# Substitutions in a nanobody against the transcriptional regulator YhcF

The target was YhcF, a DNA-binding transcriptional regulator of the GntR family from Bacteroidota.

Target sequence: MMHFENSSQAIYLQIVEYVCEQIIRGEWTEGEKIPSVRELGVALEVNPNTVMRSYEVLKNEQIIFDKRGIGNFVDLEGSERALRYLQKEFTSKALPQVFKTLYLLKMDLEDLKKPFDAFKKKYPTE

Starting nanobody: QVQLVESGGGLVQVGGSLRLSCVVSGSISSNSRMGWYRQAPGKRREMVADIGYRGKTKYAGSVKGRFTISRDNAKKTSYLQMNNVKPEDTGVYYCRLFGSYVYWGQGTQVTVSS

This is the structural model for those sequences.
Amino acid sequence: MMHFENSSQAIYLQIVEYVCEQIIRGEWTEGEKIPSVRELGVALEVNPNTVMRSYEVLKNEQIIFDKRGIGNFVDLEGSERALRYLQKEFTSKALPQVFKTLYLLKMDLEDLKKPFDAFKKKYPTE
Amino acid sequence: QVQLVESGGGLVQVGGSLRLSCVVSGSISSNSRMGWYRQAPGKRREMVADIGYRGKTKYAGSVKGRFTISRDNAKKTSYLQMNNVKPEDTGVYYCRLFGSYVYWGQGTQVTVSS
């Protein structure tokens, strides 16, 4: 179940990232049917129109595709595209803020190695 | 420089067994996924099996119960055990490493004969 964080990012973009995460984690694989707009709206407790907007973004990025009358599916190249979408969002939007903070706090990239190694050990992976 | 090398393909009789291997040269992240995909003549490439770093698996419905994916992280190798093969299993089988980039092997031919 997804919990929306206290974030300046719009809800529909958070749903886009949620879908991309399910794909890159292997929960939804290429060619697989994903939840309908209605089903995902119920599961995430959000307005179906917000989910629909999220699915339009995913279709425009060719991460998912629509089979008329059947539903939405992970594109055959959807896993790679989802990974690149999330990487681009991170490097273009989040990462500059991280760099600014490190610079102002007089920290170096090397200072992040041990904390990140510790995080990798704790983070649930499949 | 990450490279994937498949081996173990070949001719196998209907109902028989075959084991595919994929060895990765280079570094593998601890959150990587490895998988096997196949492409039959005139068909689009499809997922066959996928396995997470800690061993969680997922299978295409057409192979569930017949194929088993596994991985050995120390040897940087994934395996696809193909049992009770059918003519529709014929195709080129590709290994995939899903890490910070997506890497594909060159493919190994599997041909199921009657």
């Amino acid at each position: 179940m997804m919990h929306f964080e206290n974030s300046s990012q719009a809800i529909y973009l958070q749903i886009v990232e949620y879908v991309c995460e399910q794909i890159i984690r292997g929960e939804w694989t290429e060619g697989e049917k994903i939840p309908s707009v209605r089903e995902l709206g119920v599961a995430l407790e959000v307005n179906p129109n917000t989910v629909m907007r999220s699915y339009e973004v995913l279709k425009n990025e060719q991460i998912i595709f629509d089979k008329r009358g059947i539903g939405n599916f992970v594109d055959l190249e959807g896993s790679e595209r989802a990974l690149r979408y999330l990487q681009k969002e991170f490097t273009s939007k989040a990462l500059p803020q991280v760099f600014k903070t490190l610079y102002l706090l007089k920290m170096d990239l090397e200072d992040l190695k041990k904390p990140f190694d510790a995080f990798k050990k704790k983070y649930p992976t499949e | 420089q990450v490279q994937l090398v498949e081996s173990g393909g070949g001719l196998v009789q209907v109902g028989g067994s075959l084991r595919l291997s994929c060895v990765v040269s280079g570094s593998i992240s601890s959150n990587s996924r490895m998988g096997w995909y196949r492409q039959a003549p005139g068909k689009r490439r499809e997922m066959v099996a996928d396995i997470g770093y800690r061993g969680k698996t997922k299978y295409a419905g057409s192979v569930k119960g017949r194929f088993t994916i596994s991985r050995d992280n120390a040897k940087k190798t994934s395996y696809l055990q193909m049992n009770n093969v059918k003519p529709e299993d014929t195709g080129v089988y590709y290994c995939r490493l899903f890490g910070s980039y997506v890497y594909w092997g060159q493919g190994t031919q599997v041909t199921v004969s009657s």

Every structure and every binding outcome described here was computed by a prediction model; none was measured. Residues are numbered sequentially along each chain, not by an antibody scheme.

## Gly52 to Pro

The first step placed proline at position 52, in CDR2 of the binder, with the starting design as the incumbent. The variant was inferior by the score, and the incumbent stayed. Gly52 had made only slight contact with the target's Glu126, whereas Pro52 packed against it. In exchange, the neighbouring Arg54 lost its hydrogen bond to the target's Thr125 and both its backbone pairing and its packing with Glu126. The rigidity of proline may have disturbed the loop, costing more than the new contact returned.

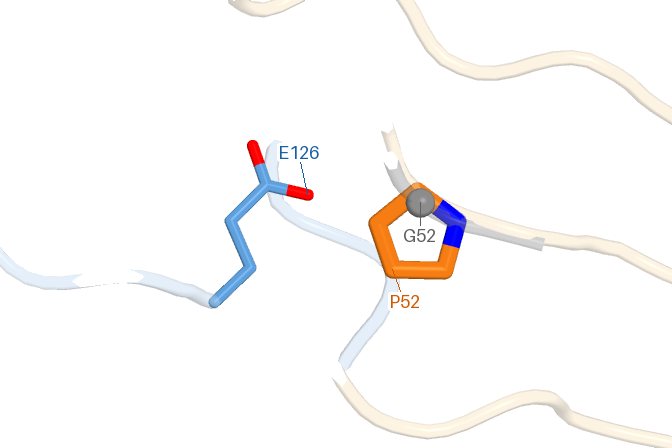
Gly52 to Pro, with the old side chain in gray, the new one in orange and the target's Glu126 in blue. Here and below, any dashes link polar atoms that lie close in one sampled model; the discussion ignores those that don't recur across predictions.

## Arg54 to Pro and Lys58 to Gln

Two CDR2 substitutions were made together on the same incumbent. Predicted affinity was much lower, and the pair was dropped. Arg54 had bonded to the target's Thr125 and paired with Glu126 through the backbone; Pro54 only packed on Thr125. Lys58 had formed a salt bridge with the target's Glu32, packed on Thr29 and bonded to the backbone of Glu27. Gln58 kept a single hydrogen bond, to the backbone of Gly26. Loss of positive charge beside acidic residues probably contributed, though the step could not divide the blame between the two changes.

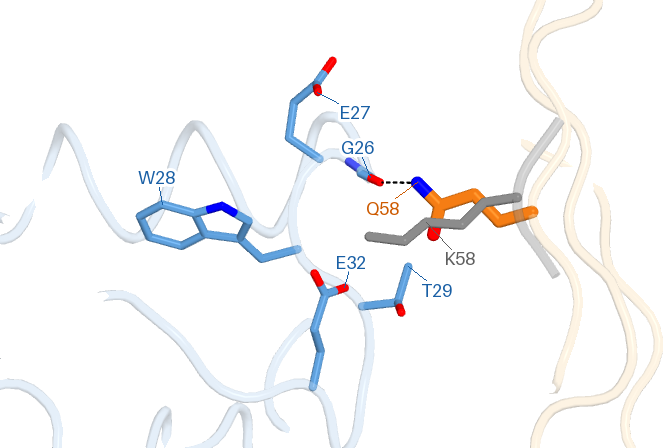
Lys58 to Gln, drawn with the target's Gly26, Glu27, Trp28, Thr29 and Glu32.

## Ser30 to Trp

This step exchanged a small polar residue in CDR1 for the largest aromatic one. The variant came out ahead in the prediction and became the new incumbent. Ser30 had only grazed the target's Lys120 and Thr125. Trp30 packed on both and also on Phe116, although the binder's Lys56 lost its salt bridge with Glu126. A broad aromatic side chain likely suited this spot because it could cover Phe116 and its neighbours, which serine was too small to do.

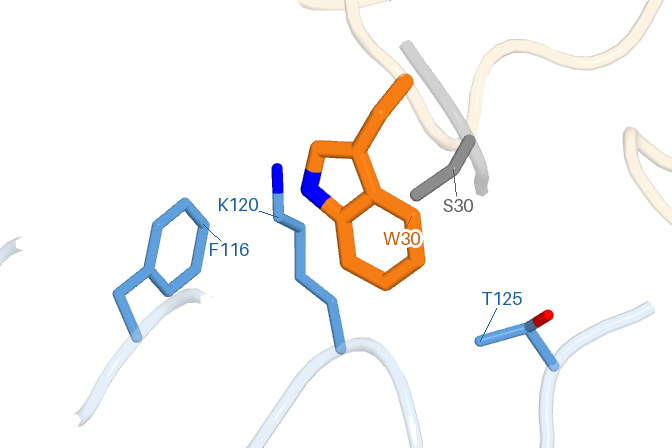
Ser30 to Trp, drawn with the target's Phe116, Lys120 and Thr125.

## Arg33 to Gln

The next substitution, also in CDR1, was made on the Trp30 design. It was computed to be strongly unfavorable, so the incumbent was kept. Arg33 had bonded to the backbone of the target's Ile24 and packed on Arg25 and Gly26. Gln33 came near the same three residues but held none of them firmly, and Arg54 lost its backbone pairing with Glu126. The shorter glutamine side chain probably could not replace the reach of arginine.

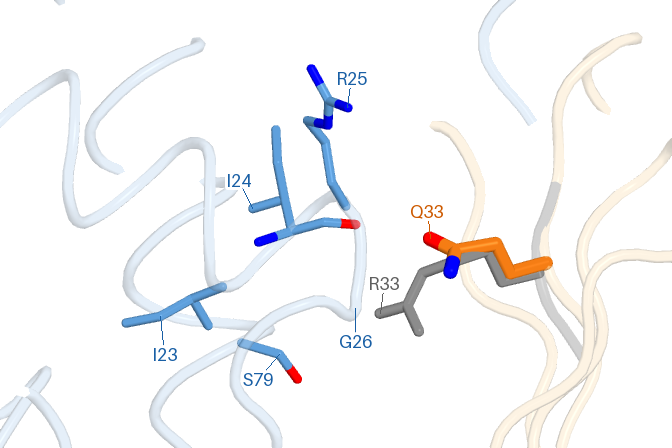
Arg33 to Gln, drawn with the target's Ile23, Ile24, Arg25, Gly26 and Ser79.

## Tyr101 to Glu

Here an aromatic residue in CDR3 gave way to an acidic one. The score was essentially unchanged, and the incumbent remained. Neither Tyr101 nor Glu101 made a lasting contact with the target, and no other contact shifted. A position that took so little part in the modelled interface could presumably change character at little cost.

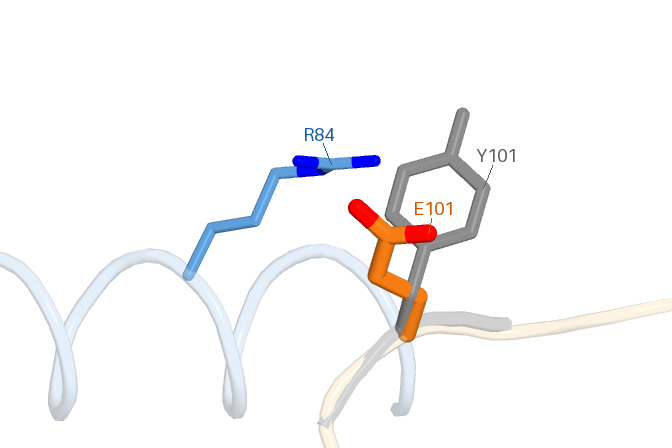
Tyr101 to Glu, drawn with the target's Arg84.

## Gly55 to Pro and Phe98 to Gly

This step paired a CDR2 substitution with one in CDR3. The double variant fell far behind in the prediction and was not carried forward. In the incumbent, Gly55 paired with the target's Glu126 through the backbone, while Phe98 packed on Ile24, Ser79 and Leu83. The model did not settle on a reliable placement for the variant, so no replacement contacts could be read. Glycine has no side chain with which to fill the place of phenylalanine, a likely part of the loss, but the effect of Pro55 was not separated from it.

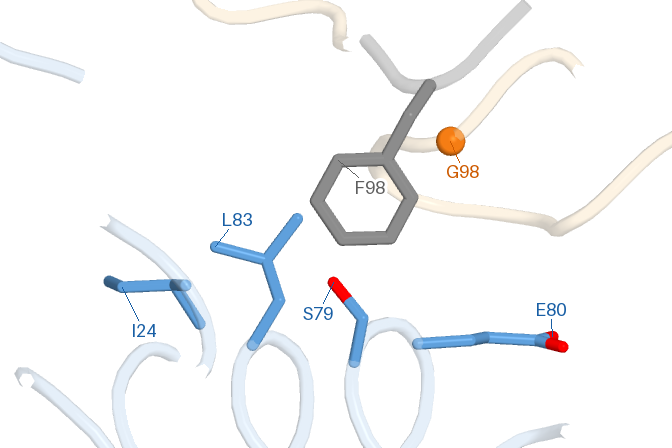
Phe98 to Gly, drawn with the target's Ile24, Ser79, Glu80 and Leu83.

## Arg33 to Leu and Tyr53 to Trp

Position 33 was changed again, this time together with Tyr53 in CDR2. Predicted affinity was far lower, and the incumbent stood. Arg33 held the backbone of the target's Ile24 and packed on Arg25 and Gly26, while Tyr53 touched Glu126 only lightly. The variant's pose was too uncertain for its contacts to be described. Leucine cannot form the side-chain hydrogen bond that arginine made, which may explain part of the drop; the share owed to Trp53 is unknown.

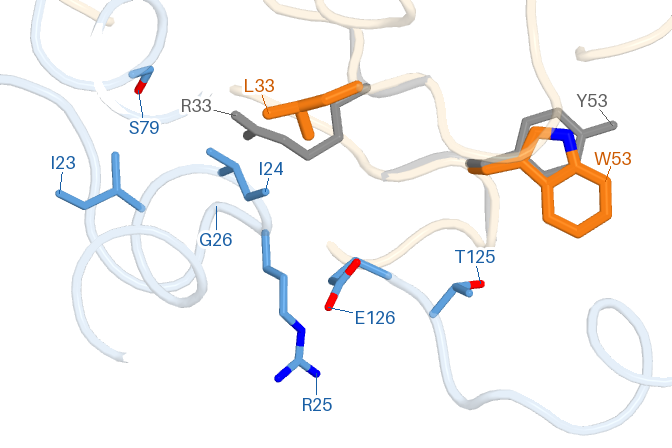
Arg33 to Leu and Tyr53 to Trp, with the variant laid onto the earlier design's pose, drawn with the target's Ile23, Ile24, Arg25, Gly26, Ser79, Thr125 and Glu126.

## Arg33 to Lys and Gly99 to Ser

A more conservative change at position 33 was combined with a small polar residue in CDR3. The variant was inferior by the score and was set aside. Lys33 only skimmed the target's Ile24, Arg25 and Gly26, where arginine had bonded and packed. Ser99 met Leu83 as faintly as Gly99 had, and the binder's Lys58 gained a bond to the backbone of Gly26. Lysine preserved the positive charge but not the contacts, which suggests that charge alone was not enough at position 33, though Ser99 might have contributed.

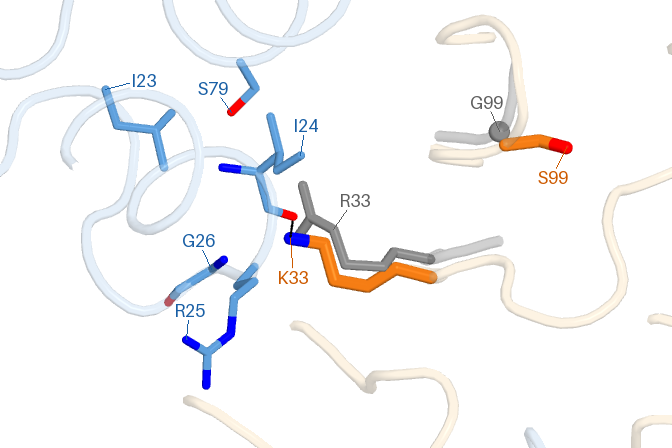
Arg33 to Lys and Gly99 to Ser, drawn with the target's Ile23, Ile24, Arg25, Gly26 and Ser79.

## Asp50 to Ser and Ser100 to Tyr

This step joined a CDR2 substitution to one in CDR3. Together they were computed to be favorable, and the double variant became the incumbent. Asp50 had made no steady contact, and Ser50 only brushed the target's Thr29. At position 100, the hydrogen bond from the binder's backbone to Gln87 survived the exchange, and the tyrosine side chain additionally packed on Gln87. That larger surface is a plausible source of the gain, but the two changes were never tested apart.

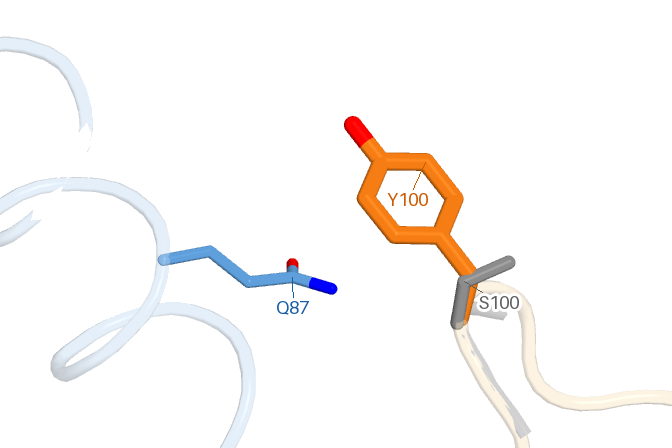
Ser100 to Tyr, drawn with the target's Gln87.

## Gly55 to Lys

The new incumbent next received a long, charged side chain at position 55 in CDR2. The variant came out behind in the prediction, and the incumbent was retained. Lys55 preserved the backbone pairing with the target's Glu126 but added no further contact, and Trp30 ceased to pack on Thr125. The added bulk may have disturbed the surrounding contacts, although the changes seen explain the result only in part.

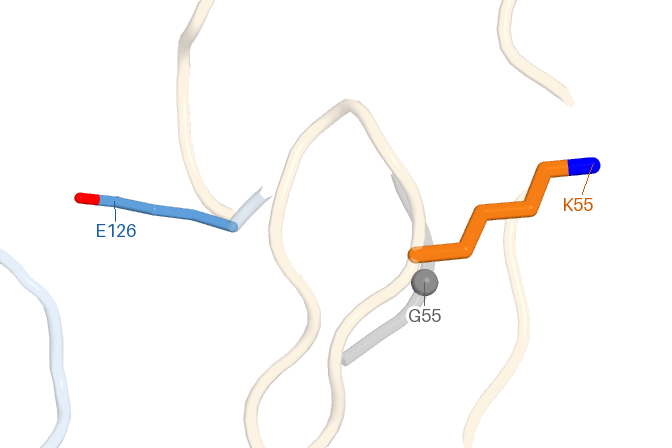
Gly55 to Lys, drawn with the target's Glu126.

## Gly55 to Ile and Phe98 to Tyr

Positions 55 and 98 were then changed together once more. The outcome was much inferior by the score, and neither substitution was kept. Ile55 lost the backbone pairing with the target's Glu126. Tyr98 packed only on Ser79, whereas Phe98 had also covered Ile24 and Leu83. Trp30 and Arg54 both let go of Thr125. The hydroxyl group of tyrosine may have fitted poorly among the greasy residues that phenylalanine covered, but the loss cannot be assigned to one position.

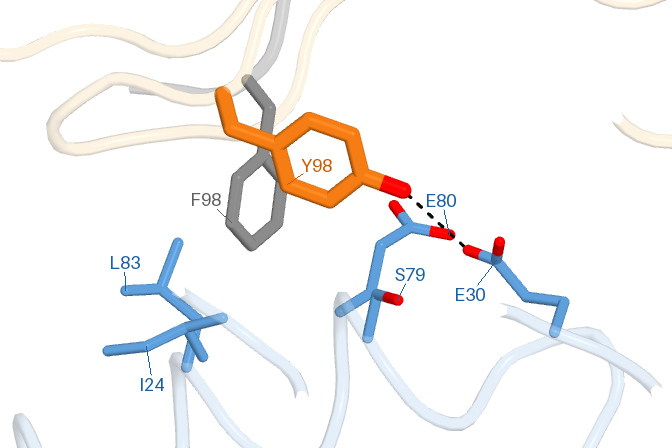
Phe98 to Tyr, drawn with the target's Ile24, Glu30, Ser79, Glu80 and Leu83.

## Gly99 to Gln

A single CDR3 substitution followed. Predicted affinity was higher, and Gln99 entered the incumbent. The contacts offer no explanation: Gln99 touched the target's Leu83 as lightly as Gly99 had, and nothing else changed.

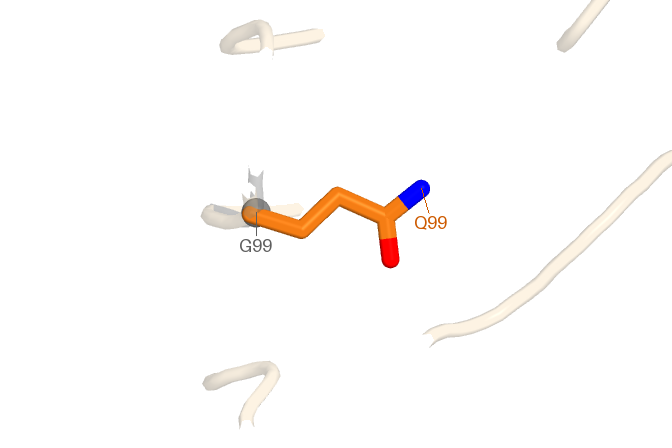
Gly99 to Gln, with no target residue close enough to be drawn.

## Val102 to Thr

This step replaced a greasy CDR3 residue with a polar one of similar size. It was computed to be highly unfavorable, and the incumbent held. Val102 had packed on the target's Glu80; Thr102 lost that packing and merely grazed Ser79. Since the two side chains are close in size, the added polarity is the likelier culprit.

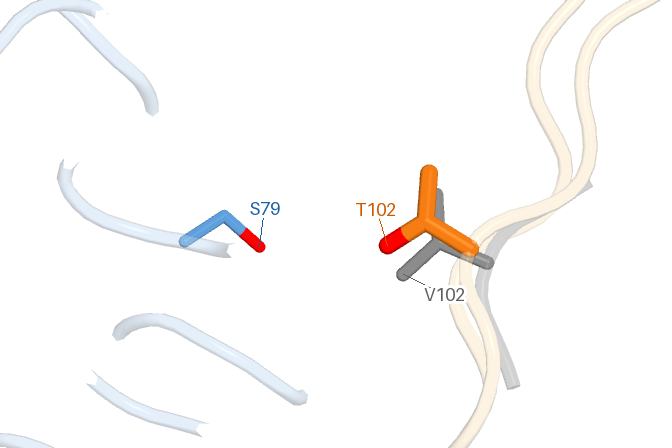
Val102 to Thr, with the old binder laid onto the new pose, drawn with the target's Ser79.

## Val102 to Gly

The same valine was next reduced to glycine. The variant finished far behind in the prediction, leaving the incumbent in place. No trustworthy pose emerged to show what became of the packing on the target's Glu80. Removing the side chain would be expected to abolish it.

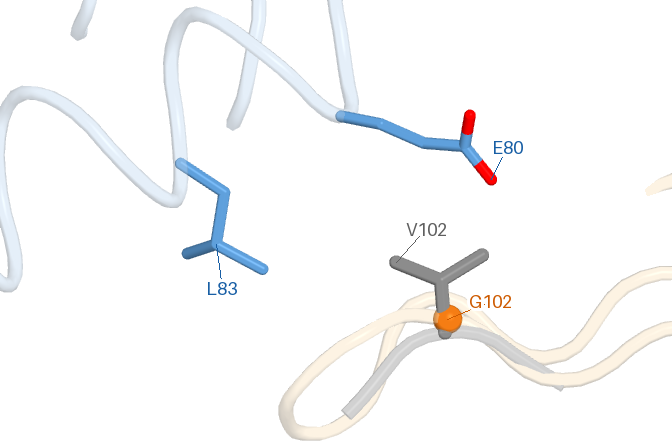
Val102 to Gly, with the variant laid onto the earlier design's pose, drawn with the target's Glu80 and Leu83.

## Gly55 to Asn and Val102 to Ile

Here a polar residue at position 55 accompanied a larger greasy one at position 102. Predicted affinity dropped steeply, and the incumbent was unchanged. Ile102 kept the packing on the target's Glu80 and extended it to Leu83. Asn55, however, lost the backbone pairing with Glu126, as did the adjacent Lys56. Trp30 released Thr125, and Arg96 lost its bond to Ser79. New hydrogen bonds from Tyr53 and Arg54 to the backbones of Lys120 and Lys121 did not compensate. A disturbed CDR2 loop may lie behind the result, but the pair was not separated.

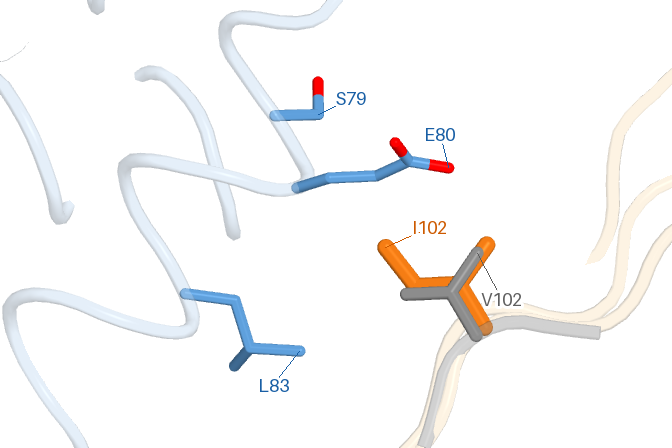
Val102 to Ile, drawn with the target's Ser79, Glu80 and Leu83.

## Lys56 to Phe and Val102 to Ile

Ile102 appeared again, now beside an aromatic residue at position 56 in CDR2. The pair was inferior by the score, and the incumbent stood. Phe56 packed on the target's Glu27 and Glu126 and kept the backbone pairing with Glu126, but it could not form the salt bridge that Lys56 had made with Glu27. Ile102 again reached both Glu80 and Leu83. The lost charge pairing is a reasonable explanation, though Ile102 may have shared in the cost.

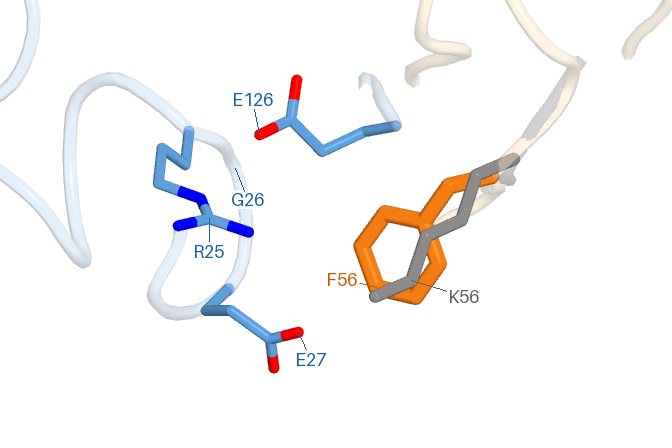
Lys56 to Phe, drawn with the target's Arg25, Gly26, Glu27 and Glu126.

## The final design

The best design was the incumbent that entered the last step. It carried Trp30, Ser50, Gln99 and Tyr100, and its predicted affinity was far higher than that of the starting nanobody.

Final nanobody: QVQLVESGGGLVQVGGSLRLSCVVSGSISWNSRMGWYRQAPGKRREMVASIGYRGKTKYAGSVKGRFTISRDNAKKTSYLQMNNVKPEDTGVYYCRLFQYYVYWGQGTQVTVSS

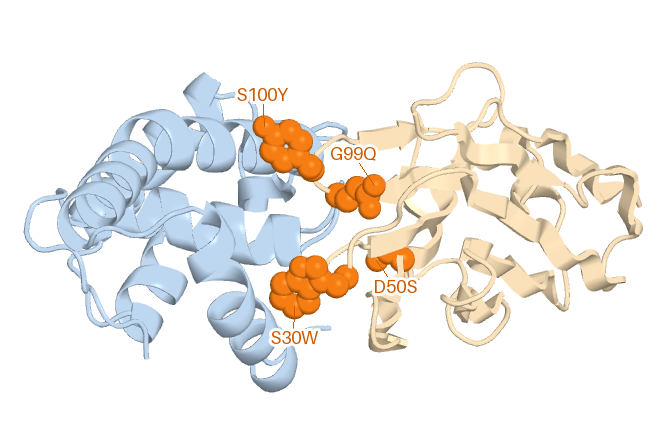
The whole final complex, with the target in pale blue, the binder in pale orange and the side chains that differ from the start as orange spheres.

## What this target wants from a binder

The predictions favored a large aromatic residue at position 30, against the target's Phe116, Phe119, Lys120 and Thr125. They favored arginine at position 33: glutamine alone failed badly, and leucine and lysine also lost, each alongside another change. Tyrosine at 100 looked useful for covering Gln87, with the caveat that it arrived together with Ser50. Gln99 helped for reasons the contacts did not reveal.

Much of the target's surface here was acidic, and the modelled interface answered it with positive charge: Lys56 to Glu27, Lys58 to Glu32 and Arg96 to Glu30. Replacing either lysine with an uncharged residue accompanied a loss, though always in a pair.

In CDR3, valine at 102 was preferred to threonine or glycine, and isoleucine gave no gain in either pairing. Phenylalanine at 98 packed on Ile24, Ser79 and Leu83, and both designs that replaced it fared far worse, each with position 55 also altered.

The main thing to avoid was disturbance of CDR2 where it ran along Glu126. Glycine at 55 outdid lysine directly, and proline, isoleucine and asparagine in combinations. Proline at 52 was also unfavorable. Position 101, by contrast, tolerated glutamate and appeared free to vary.